Scientist: This site mixes acidic side chains, lysines and hydrophobic patches across helices and loops, so a binder has to cover greasy surface while accommodating both kinds of charge. The target is a DUF1843 domain-containing protein from Streptomyces, and the binder is a nanobody, numbered sequentially rather than by an antibody scheme.

Target sequence: MSVDTSAAHQPLYDPAIDGDAYVPPLDTAIRLARKALTDKATANIHDHTEMLKAAVTLELHLRALVAAFDKEASR

Starting nanobody: EVQLVESGGGLVQPGGSLTLSCAASGFTFRIYVMAWYRQAPGKKRELVAFIKPSGNTNYMDSVKGRFTISRDNAKNSVYLQMNSLRAEDTAVYYCAAWKYGDGDDSWGQGTLVTVSS

Folding the sequences together gives this model.
């Protein structure tokens, strides 16, 4: 019975909502990405809440890093 | 220094409403995910809701449809509107920023919500 578990799908990234996010300066984006990597290195892969927080945090800062790099490269 | 100050807790009857507020300072608020957690007596602290810098929100299933998280990046503030409150919502509620890993380092004293008839 797999059909009943699909009611609450929410993607990690939604461009209609998340596409307007502030893009920090490149130096800040690098610092935040390094901190996220350090902080999430010990996250328990068997703990659902820790994995949720890690996925959201890492996606947020990786996307910001890529956006900041692309902005700097287009100068 | 980082400060997160929760307020708005109190005693409320089942079915009632409360708005919790969290004032943040000492960090660049607008670039971090903000979250509300709660801890009932004798239980582990649990995530209730979080909100991305963009305003994108997520809720645990037990509060979905009853609670609304919001943020005001200009005021460095995050809010939790709690409607249709139940006895099982009784807990100390904590504001957190997901900047120090789990948000543990950015928590204040919390604000107590008691739902009782």
């Amino acid at each position: 019975m797999s059909v009943d578990t699909s009611a609450a799908h929410q993607p990690l990234y939604d461009p209609a909502i998340d596409g307007d996010a502030y893009v920090p300066p490149l130096d800040t984006a690098i610092r935040l990405a390094r901190k996220a990597l350090t902080d999430k290195a010990t996250a328990n892969i068997h703990d659902h809440t820790e994995m949720l927080k890690a996925a959201v945090t890492l996606e947020l800062h990786l996307r910001a890093l890529v956006a900041a790099f692309d902005k700097e490269a287009s100068r | 220094e980082v400060q997160l100050v929760e307020s708005g807790g109190g005693l409320v009857q089942p079915g009632g409403s409360l708005t919790l507020s969290c004032a943040a300072s000492g960090f660049t608020f607008r670039i971090y995910v903000m979250a509300w957690y709660r801890q009932a007596p004798g239980k582990k602290r649990e995530l209730v809701a979080f909100i991305k810098p963009s305003g994108n929100t997520n809720y645990m299933d037990s509060v979905k449809g009853r609670f609304t998280i919001s943020r005001d990046n200009a005021k460095n503030s995050v809010y939790l509107q709690m409607n249709s409150l139940r006895a099982e919502d009784t807990a100390v509620y904590y504001c957190a920023a997901w900047k120090y890993g789990d948000g543990d380092d950015s928590w204040g004293q919390g604000t107590l919500v008691t739902v009782s008839s």

Colleague: The structures and binding effects are all model predictions, and experiments might show something different.

Scientist: The first round makes F50V and N56H in the binder's CDR2 loop. What happens?

Colleague: Predicted binding is weaker. Phe50 rests against the target's Leu52 and Val56, whereas the smaller valine makes no lasting contact. His56 gives up asparagine's hydrogen bond to target Asp18, although it bonds to the backbone of Pro11 and Leu12 and covers more of that loop. Either substitution could be responsible.

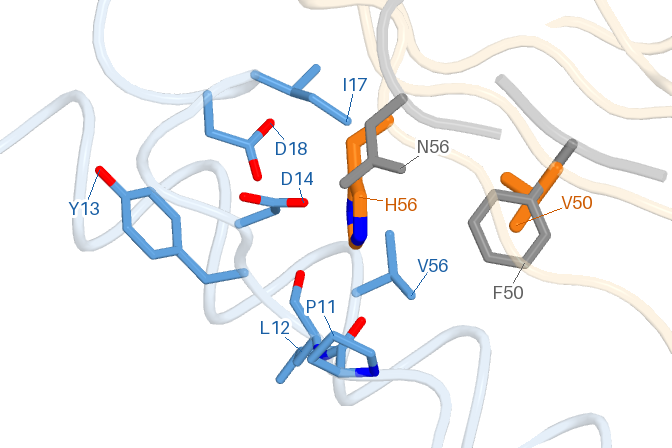
N56H and F50V, with old side chains in gray, new ones in orange, and target residues including Leu12, Asp18 and Val56 in blue. Here and below, any dashes link polar atoms that lie close in one sampled model; some don't hold up in repeat predictions, and the text doesn't count them.

Scientist: What about N56D alone?

Colleague: It is predicted to diminish binding. Aspartate still touches target Ile17, but loses the hydrogen bond to Asp18 and puts a negative charge near both Asp14 and Asp18. Since the shape hardly changes, repulsion and the missing amide donor are the likely causes.

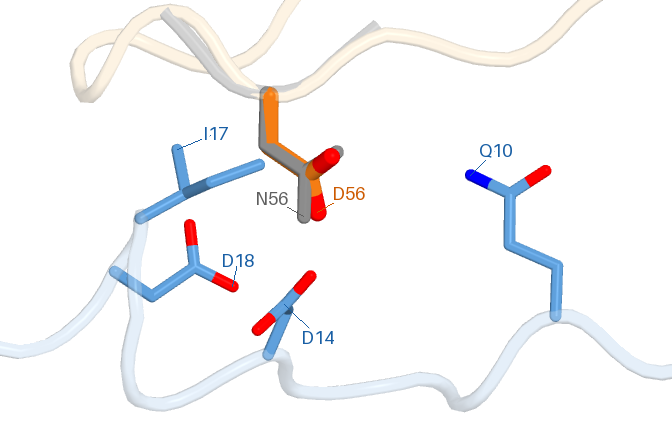
N56D beside target Asp14, Ile17 and Asp18.

Scientist: Next come N58F in CDR2 and G101L in CDR3.

Colleague: The modelled interface improves, and this becomes the working design. Phe58 lies against target Gln10, replacing a hydrogen bond. Leu101 keeps the backbone hydrogen bond to target Asp39 and adds side-chain contact there, while binder Leu47 meets target Thr49. Burying more surface may help, but neither substitution can be credited alone.

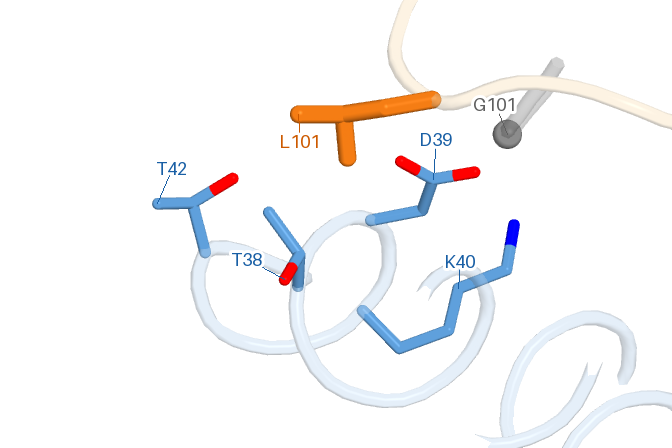
G101L with target Thr38, Asp39, Lys40 and Thr42.

Scientist: How does G55F, in CDR2, compare with that?

Colleague: Predicted binding is essentially unchanged, so Gly55 stays. Glycine and phenylalanine both merely graze target Ile17, which suggests that the ring finds little to cover.

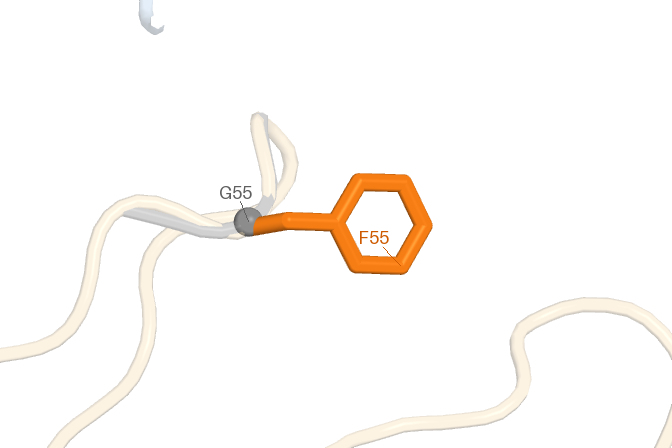
G55F, with no target residue near enough to be drawn.

Scientist: And F58L together with W98E in CDR3?

Colleague: That variant is expected to be a weaker binder. Leu58 still touches target Gln10, but Glu98 trades tryptophan's contact with target Lys53 and Val56 for a hydrogen bond to His61. Binder Ile31 and Tyr100 also lose contacts. Removing the broad ring is a plausible cause, though this round doesn't isolate it.

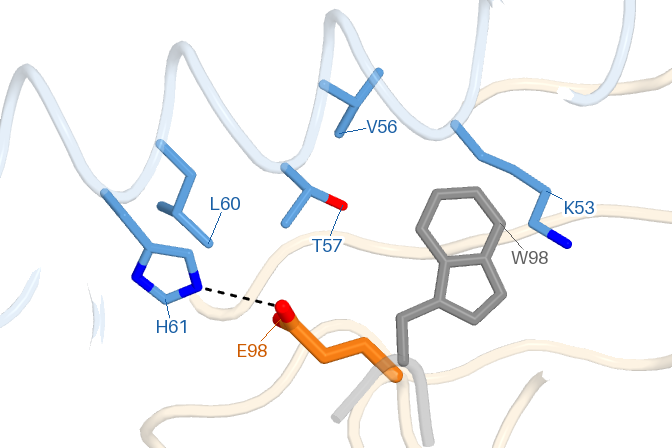
W98E with target Lys53, Val56 and His61.

Scientist: The next round pairs P53Y in CDR2 with L101H.

Colleague: The predicted effect is neutral, and neither is kept. Tyr53 loses proline's contact with target Leu60, and His101 leaves target Asp39 to skim Leu32. Binder Lys52 also loses a salt bridge to target Glu59. New contacts may compensate, as binder Ser54 reaches target Ile17 and binder Met60 reaches target Leu52.

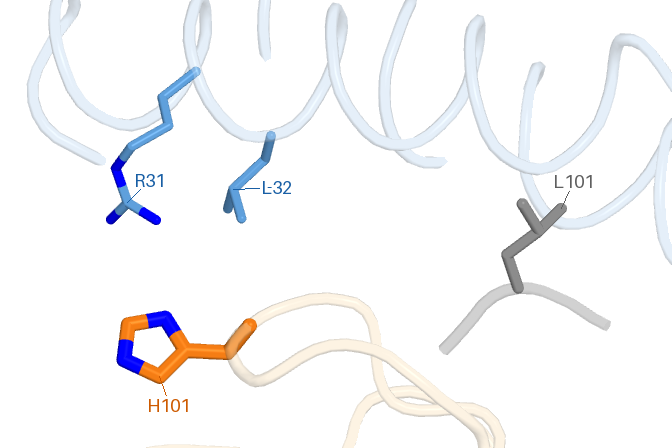
L101H near target Arg31 and Leu32, with the old binder overlaid on the new pose.

Scientist: What do S54D and F58Y do in CDR2?

Colleague: The modelled interface deteriorates. Ser54 hydrogen-bonds to target Asp18, while Asp54 has no stable partner. The binder shifts, with Tyr58 moving from target Gln10 to His48 and Leu52, and CDR1 losing contacts with target Tyr22 and Leu32. An acid may be unwelcome beside Asp18, but the tyrosine could also drive the move.

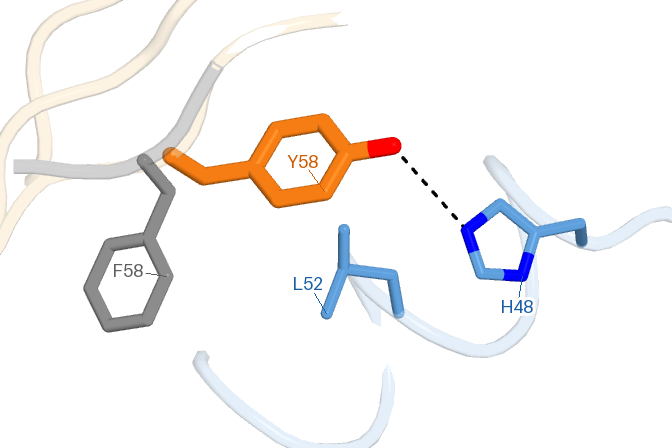
F58Y near target His48 and Leu52, with the old binder overlaid on the new pose.

Scientist: Over in CDR1, what about R30V?

Colleague: Predicted binding stays about level, and the working design keeps Arg30. Arginine leans on target Tyr22 and hydrogen-bonds to it, and valine does neither. Those contacts apparently contribute little overall.

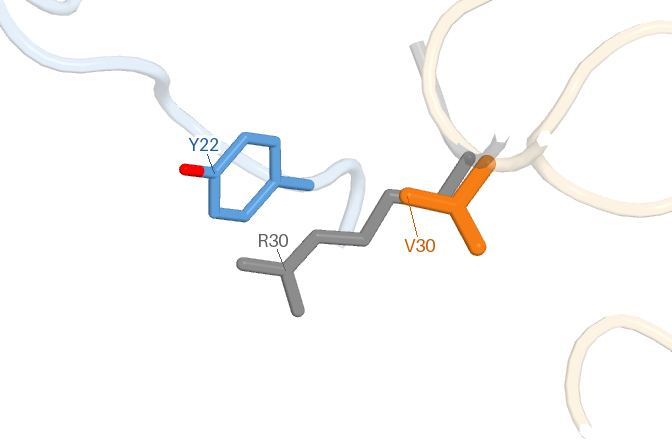
R30V beside target Tyr22.

Scientist: Then K52M and T57Q, both in CDR2.

Colleague: Predicted binding is far weaker. Lys52 donates a hydrogen bond to the backbone of target Leu12 and forms salt bridges with Asp18 and Glu59. Uncharged methionine offers only nonpolar contact with target Leu12, Val56 and Leu60. Gln57 loses the backbone hydrogen bond to target Gln10, and the binder repositions. The lysine may anchor the loop, although both substitutions remove interactions.

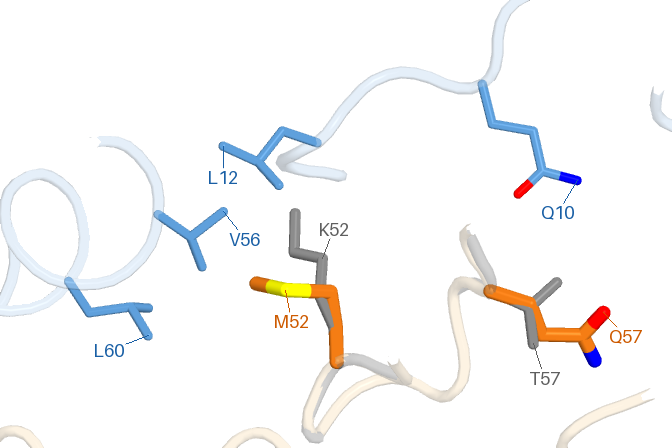
K52M and T57Q with target Gln10, Leu12, Val56 and Leu60, the old binder overlaid on the new pose.

Scientist: How about R30F with K52Y?

Colleague: The predicted effect is strongly negative. Tyr52 settles against target Leu12, Tyr13 and Val56 without replacing lysine's salt bridges, and Phe30 only brushes target Ala21. The binder moves again, pulling its Pro53 off target Leu60. Since losing Arg30 alone is tolerated, suspicion falls mainly on position 52.

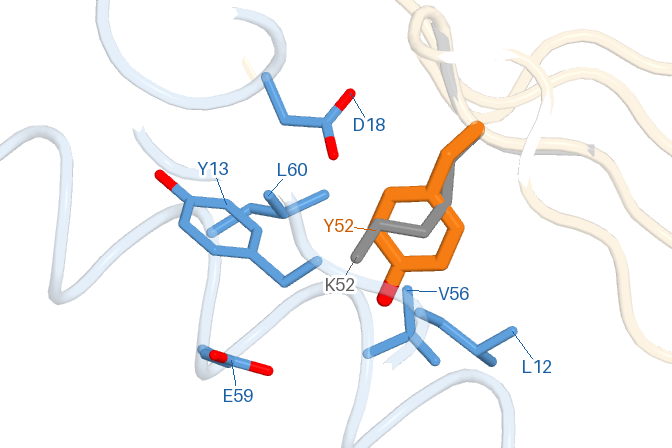
K52Y with target Leu12, Tyr13, Asp18, Val56 and Glu59, the old binder overlaid on the new pose.

Scientist: And K52F with N56I?

Colleague: This is expected to be a much weaker binder. No reliable arrangement of the complex emerges, so new contacts can't be described. Both substitutions replace a polar partner of target Asp18 with a hydrocarbon side chain, which probably leaves that acid poorly satisfied.

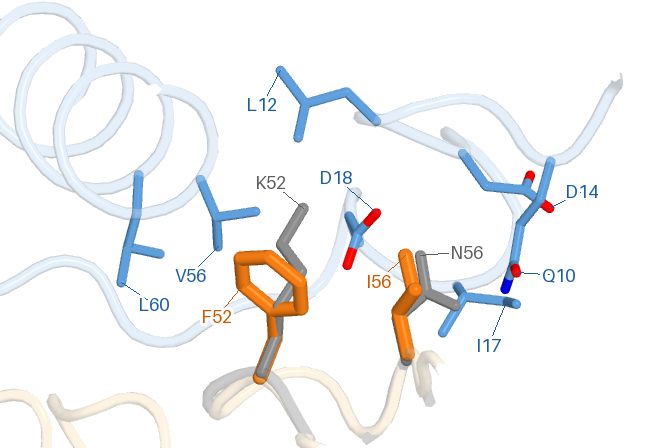
N56I and K52F near target Leu12, Ile17 and Asp18, with the variant overlaid on the earlier design's pose.

Scientist: What follows from R30E plus Y100H in CDR3?

Colleague: There is no appreciable change in predicted binding, so neither is carried forward. Glu30 lets go of target Tyr22. His100 keeps tyrosine's contact with target Lys35 and adds a hydrogen bond, perhaps of little net value because water offers similar bonds.

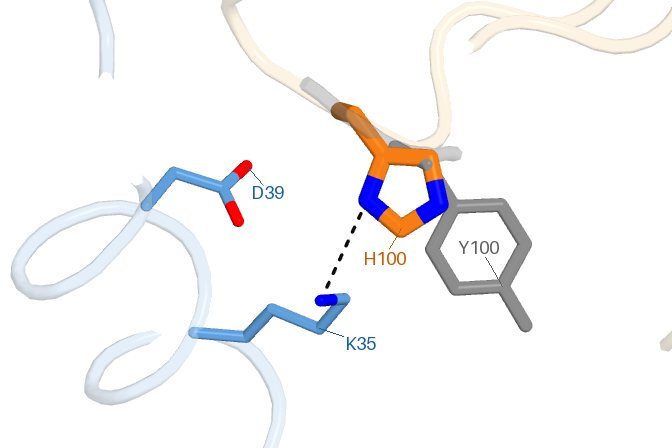
Y100H with target Lys35 and Asp39.

Scientist: The next round makes D105G, in CDR3.

Colleague: It is predicted to boost binding and joins the working design. The contacts don't explain why: Asp105 forms a salt bridge with target Lys53, glycine has no persistent contact, and binder Tyr100 loosens from target Lys35. A change in the loop's preferred shape is possible, but that is conjecture.

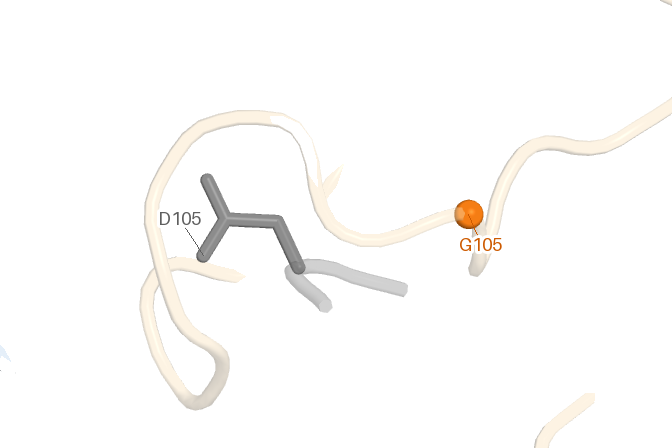
D105G, with the old binder overlaid on the new pose and no target residue near enough to be drawn.

Scientist: Now R30I and L101K together?

Colleague: Predicted binding is stronger, and both enter the working design. Ile30 stays against target Tyr22 without arginine's hydrogen bond. Lys101 lies along target Asp39 as leucine does, and binder Asp102 gains contact with target Glu50. A positive charge near Asp39 could help, though no salt bridge appears and this round can't separate the substitutions.

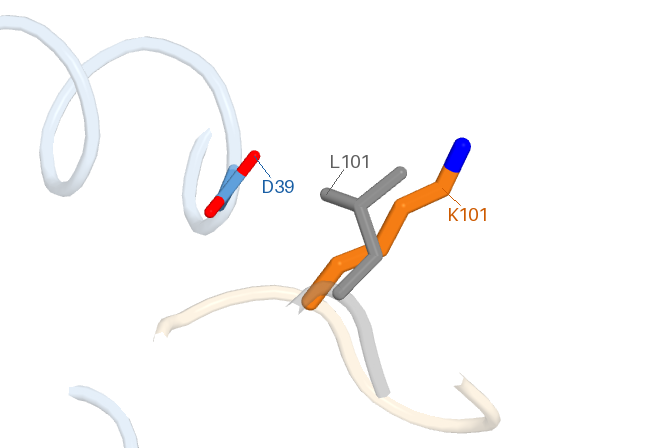
L101K beside target Asp39.

Scientist: What about I30V and K101S at those same positions?

Colleague: The pair is predicted to diminish binding. Val30 falls away from target Tyr22, and Ser101 hydrogen-bonds to target Asp39 instead of lying along it. Valine at position 30 is neutral in the earlier round, so losing lysine's length or charge seems the likelier cause.

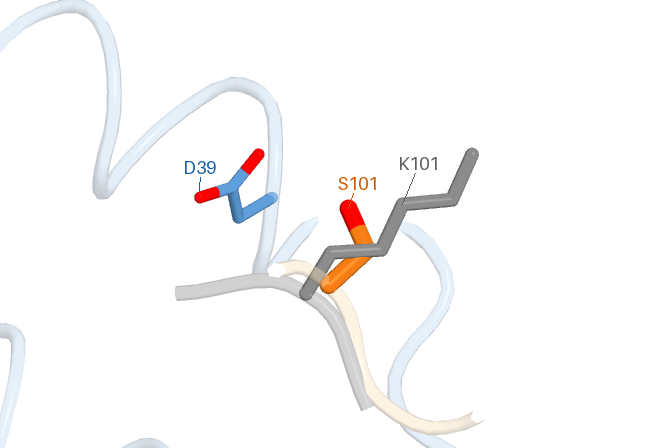
K101S beside target Asp39.

Scientist: Then N56D combined with K101E.

Colleague: The predicted effect is negative. Asp56 loses its hydrogen bond and faces the like charge of target Asp18, while Glu101 sits near another acid, target Asp39. Salt bridges also vanish between binder Lys52 and target Glu59, and between binder Asp102 and target Lys40. Repulsion could act at both positions, but only N56D has a result on its own.

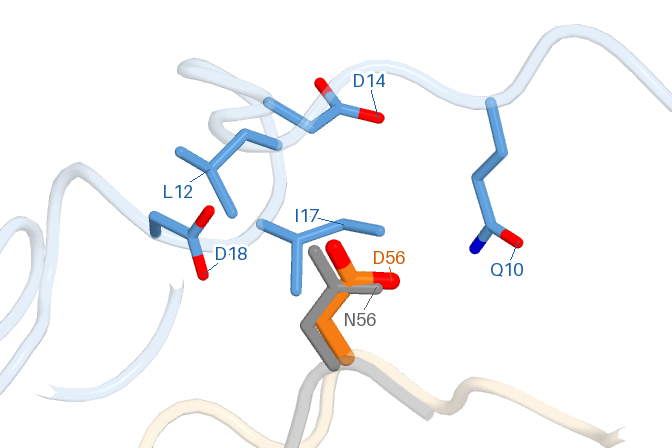
N56D with target Leu12, Asp14, Ile17 and Asp18.

Scientist: How do N56S and Y100F fare?

Colleague: The modelled interface deteriorates. Ser56 keeps a hydrogen bond to target Asp18 but loses asparagine's close fit against Ile17 and Asp18. Position 100 makes only glancing contact with either ring, and binder Asp102 parts from target Glu50. Position 56 may need shape as well as a donor, though Y100F could contribute.

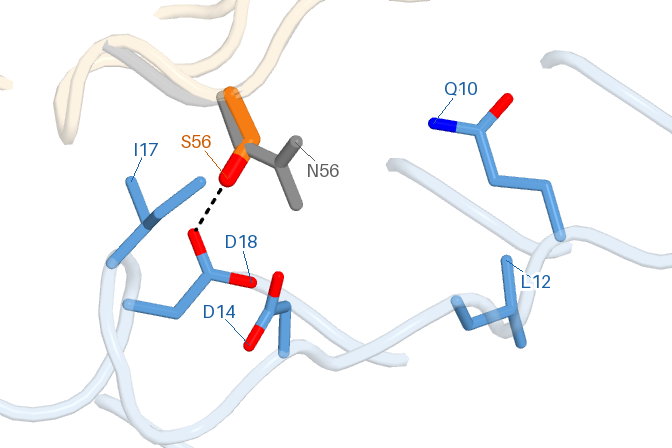
N56S near target Asp14, Ile17 and Asp18.

Scientist: What does I30R do by itself?

Colleague: Predicted binding holds steady, and Ile30 stays. Arginine restores the hydrogen bond to target Tyr22 with no evident benefit. That points to L101K as the source of the gain when it is paired with R30I.

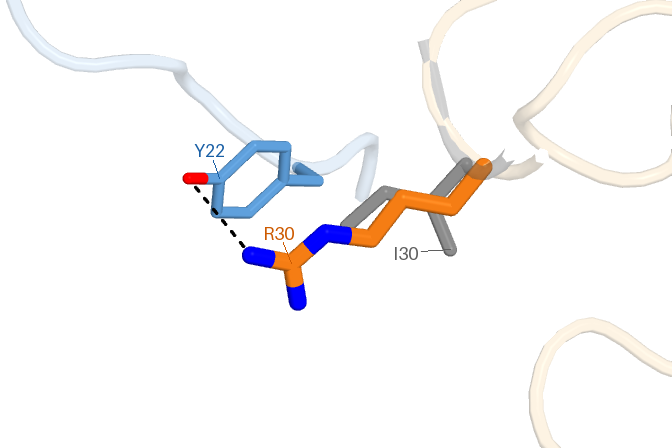
I30R beside target Tyr22.

Scientist: And W98D, in CDR3?

Colleague: It is expected to give a weaker binder. Asp98 forms salt bridges with target Lys40 and Lys53 and a hydrogen bond to Thr57, but loses tryptophan's contact with Val56. Charged groups must shed water to pair up, so these bonds probably repay less than a large ring covering the helix.

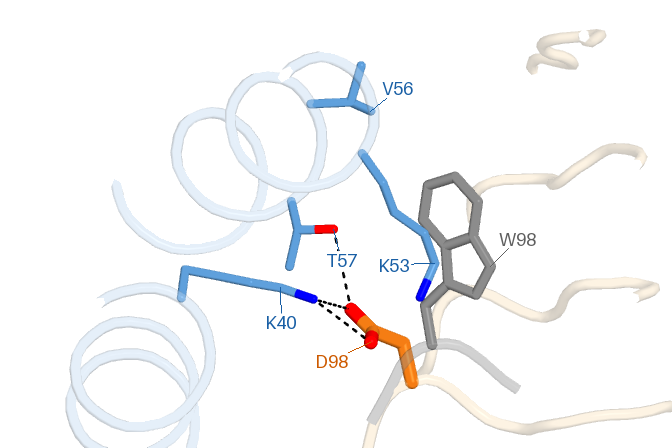
W98D with target Lys40, Lys53, Val56 and Thr57.

Scientist: Which design comes out best overall?

Colleague: The working design carrying R30I, N58F, G101K and D105G, whose predicted binding is far stronger than the starting nanobody's. Its interface is modelled with confidence.

Final sequence: EVQLVESGGGLVQPGGSLTLSCAASGFTFIIYVMAWYRQAPGKKRELVAFIKPSGNTFYMDSVKGRFTISRDNAKNSVYLQMNSLRAEDTAVYYCAAWKYKDGDGSWGQGTLVTVSS

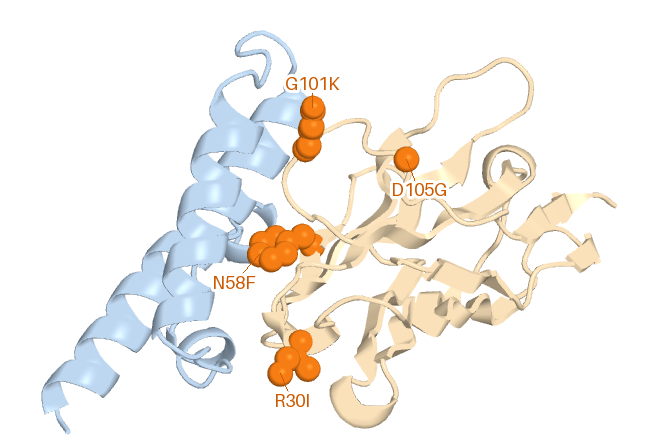
The whole final complex, with the target in pale blue, the binder in pale orange, and side chains that differ from the start as orange spheres.

Scientist: So what does this target want from a binder?

Colleague: The predictions favor a polar CDR2 cluster around target Asp18, with Lys52 supplying positive charge and Ser54 and Asn56 supplying neutral hydrogen-bond donors. Every variant lacking Lys52 is predicted to bind far more weakly, although each carries a second substitution. They also favor keeping aromatic rings: Trp98 over target Lys53 and Val56 and, on less direct evidence, Phe50 over target Leu52 and Val56 and Phe58 against target Gln10. In CDR3 they prefer lysine at 101, beside target Asp39, and glycine over aspartate at 105.

Binder Ile31 and Tyr32 cover target Leu32, and binder Asp102 pairs with target Lys40 and Lys53, but their importance is untested. Position 30 is tolerant, and 55 accepts a ring without gain. The predictions argue against putting acids beside target Asp18 and possibly Asp39, replacing Lys52 with a hydrophobic side chain, or trading Trp98 for an acid, even one that makes new salt bridges.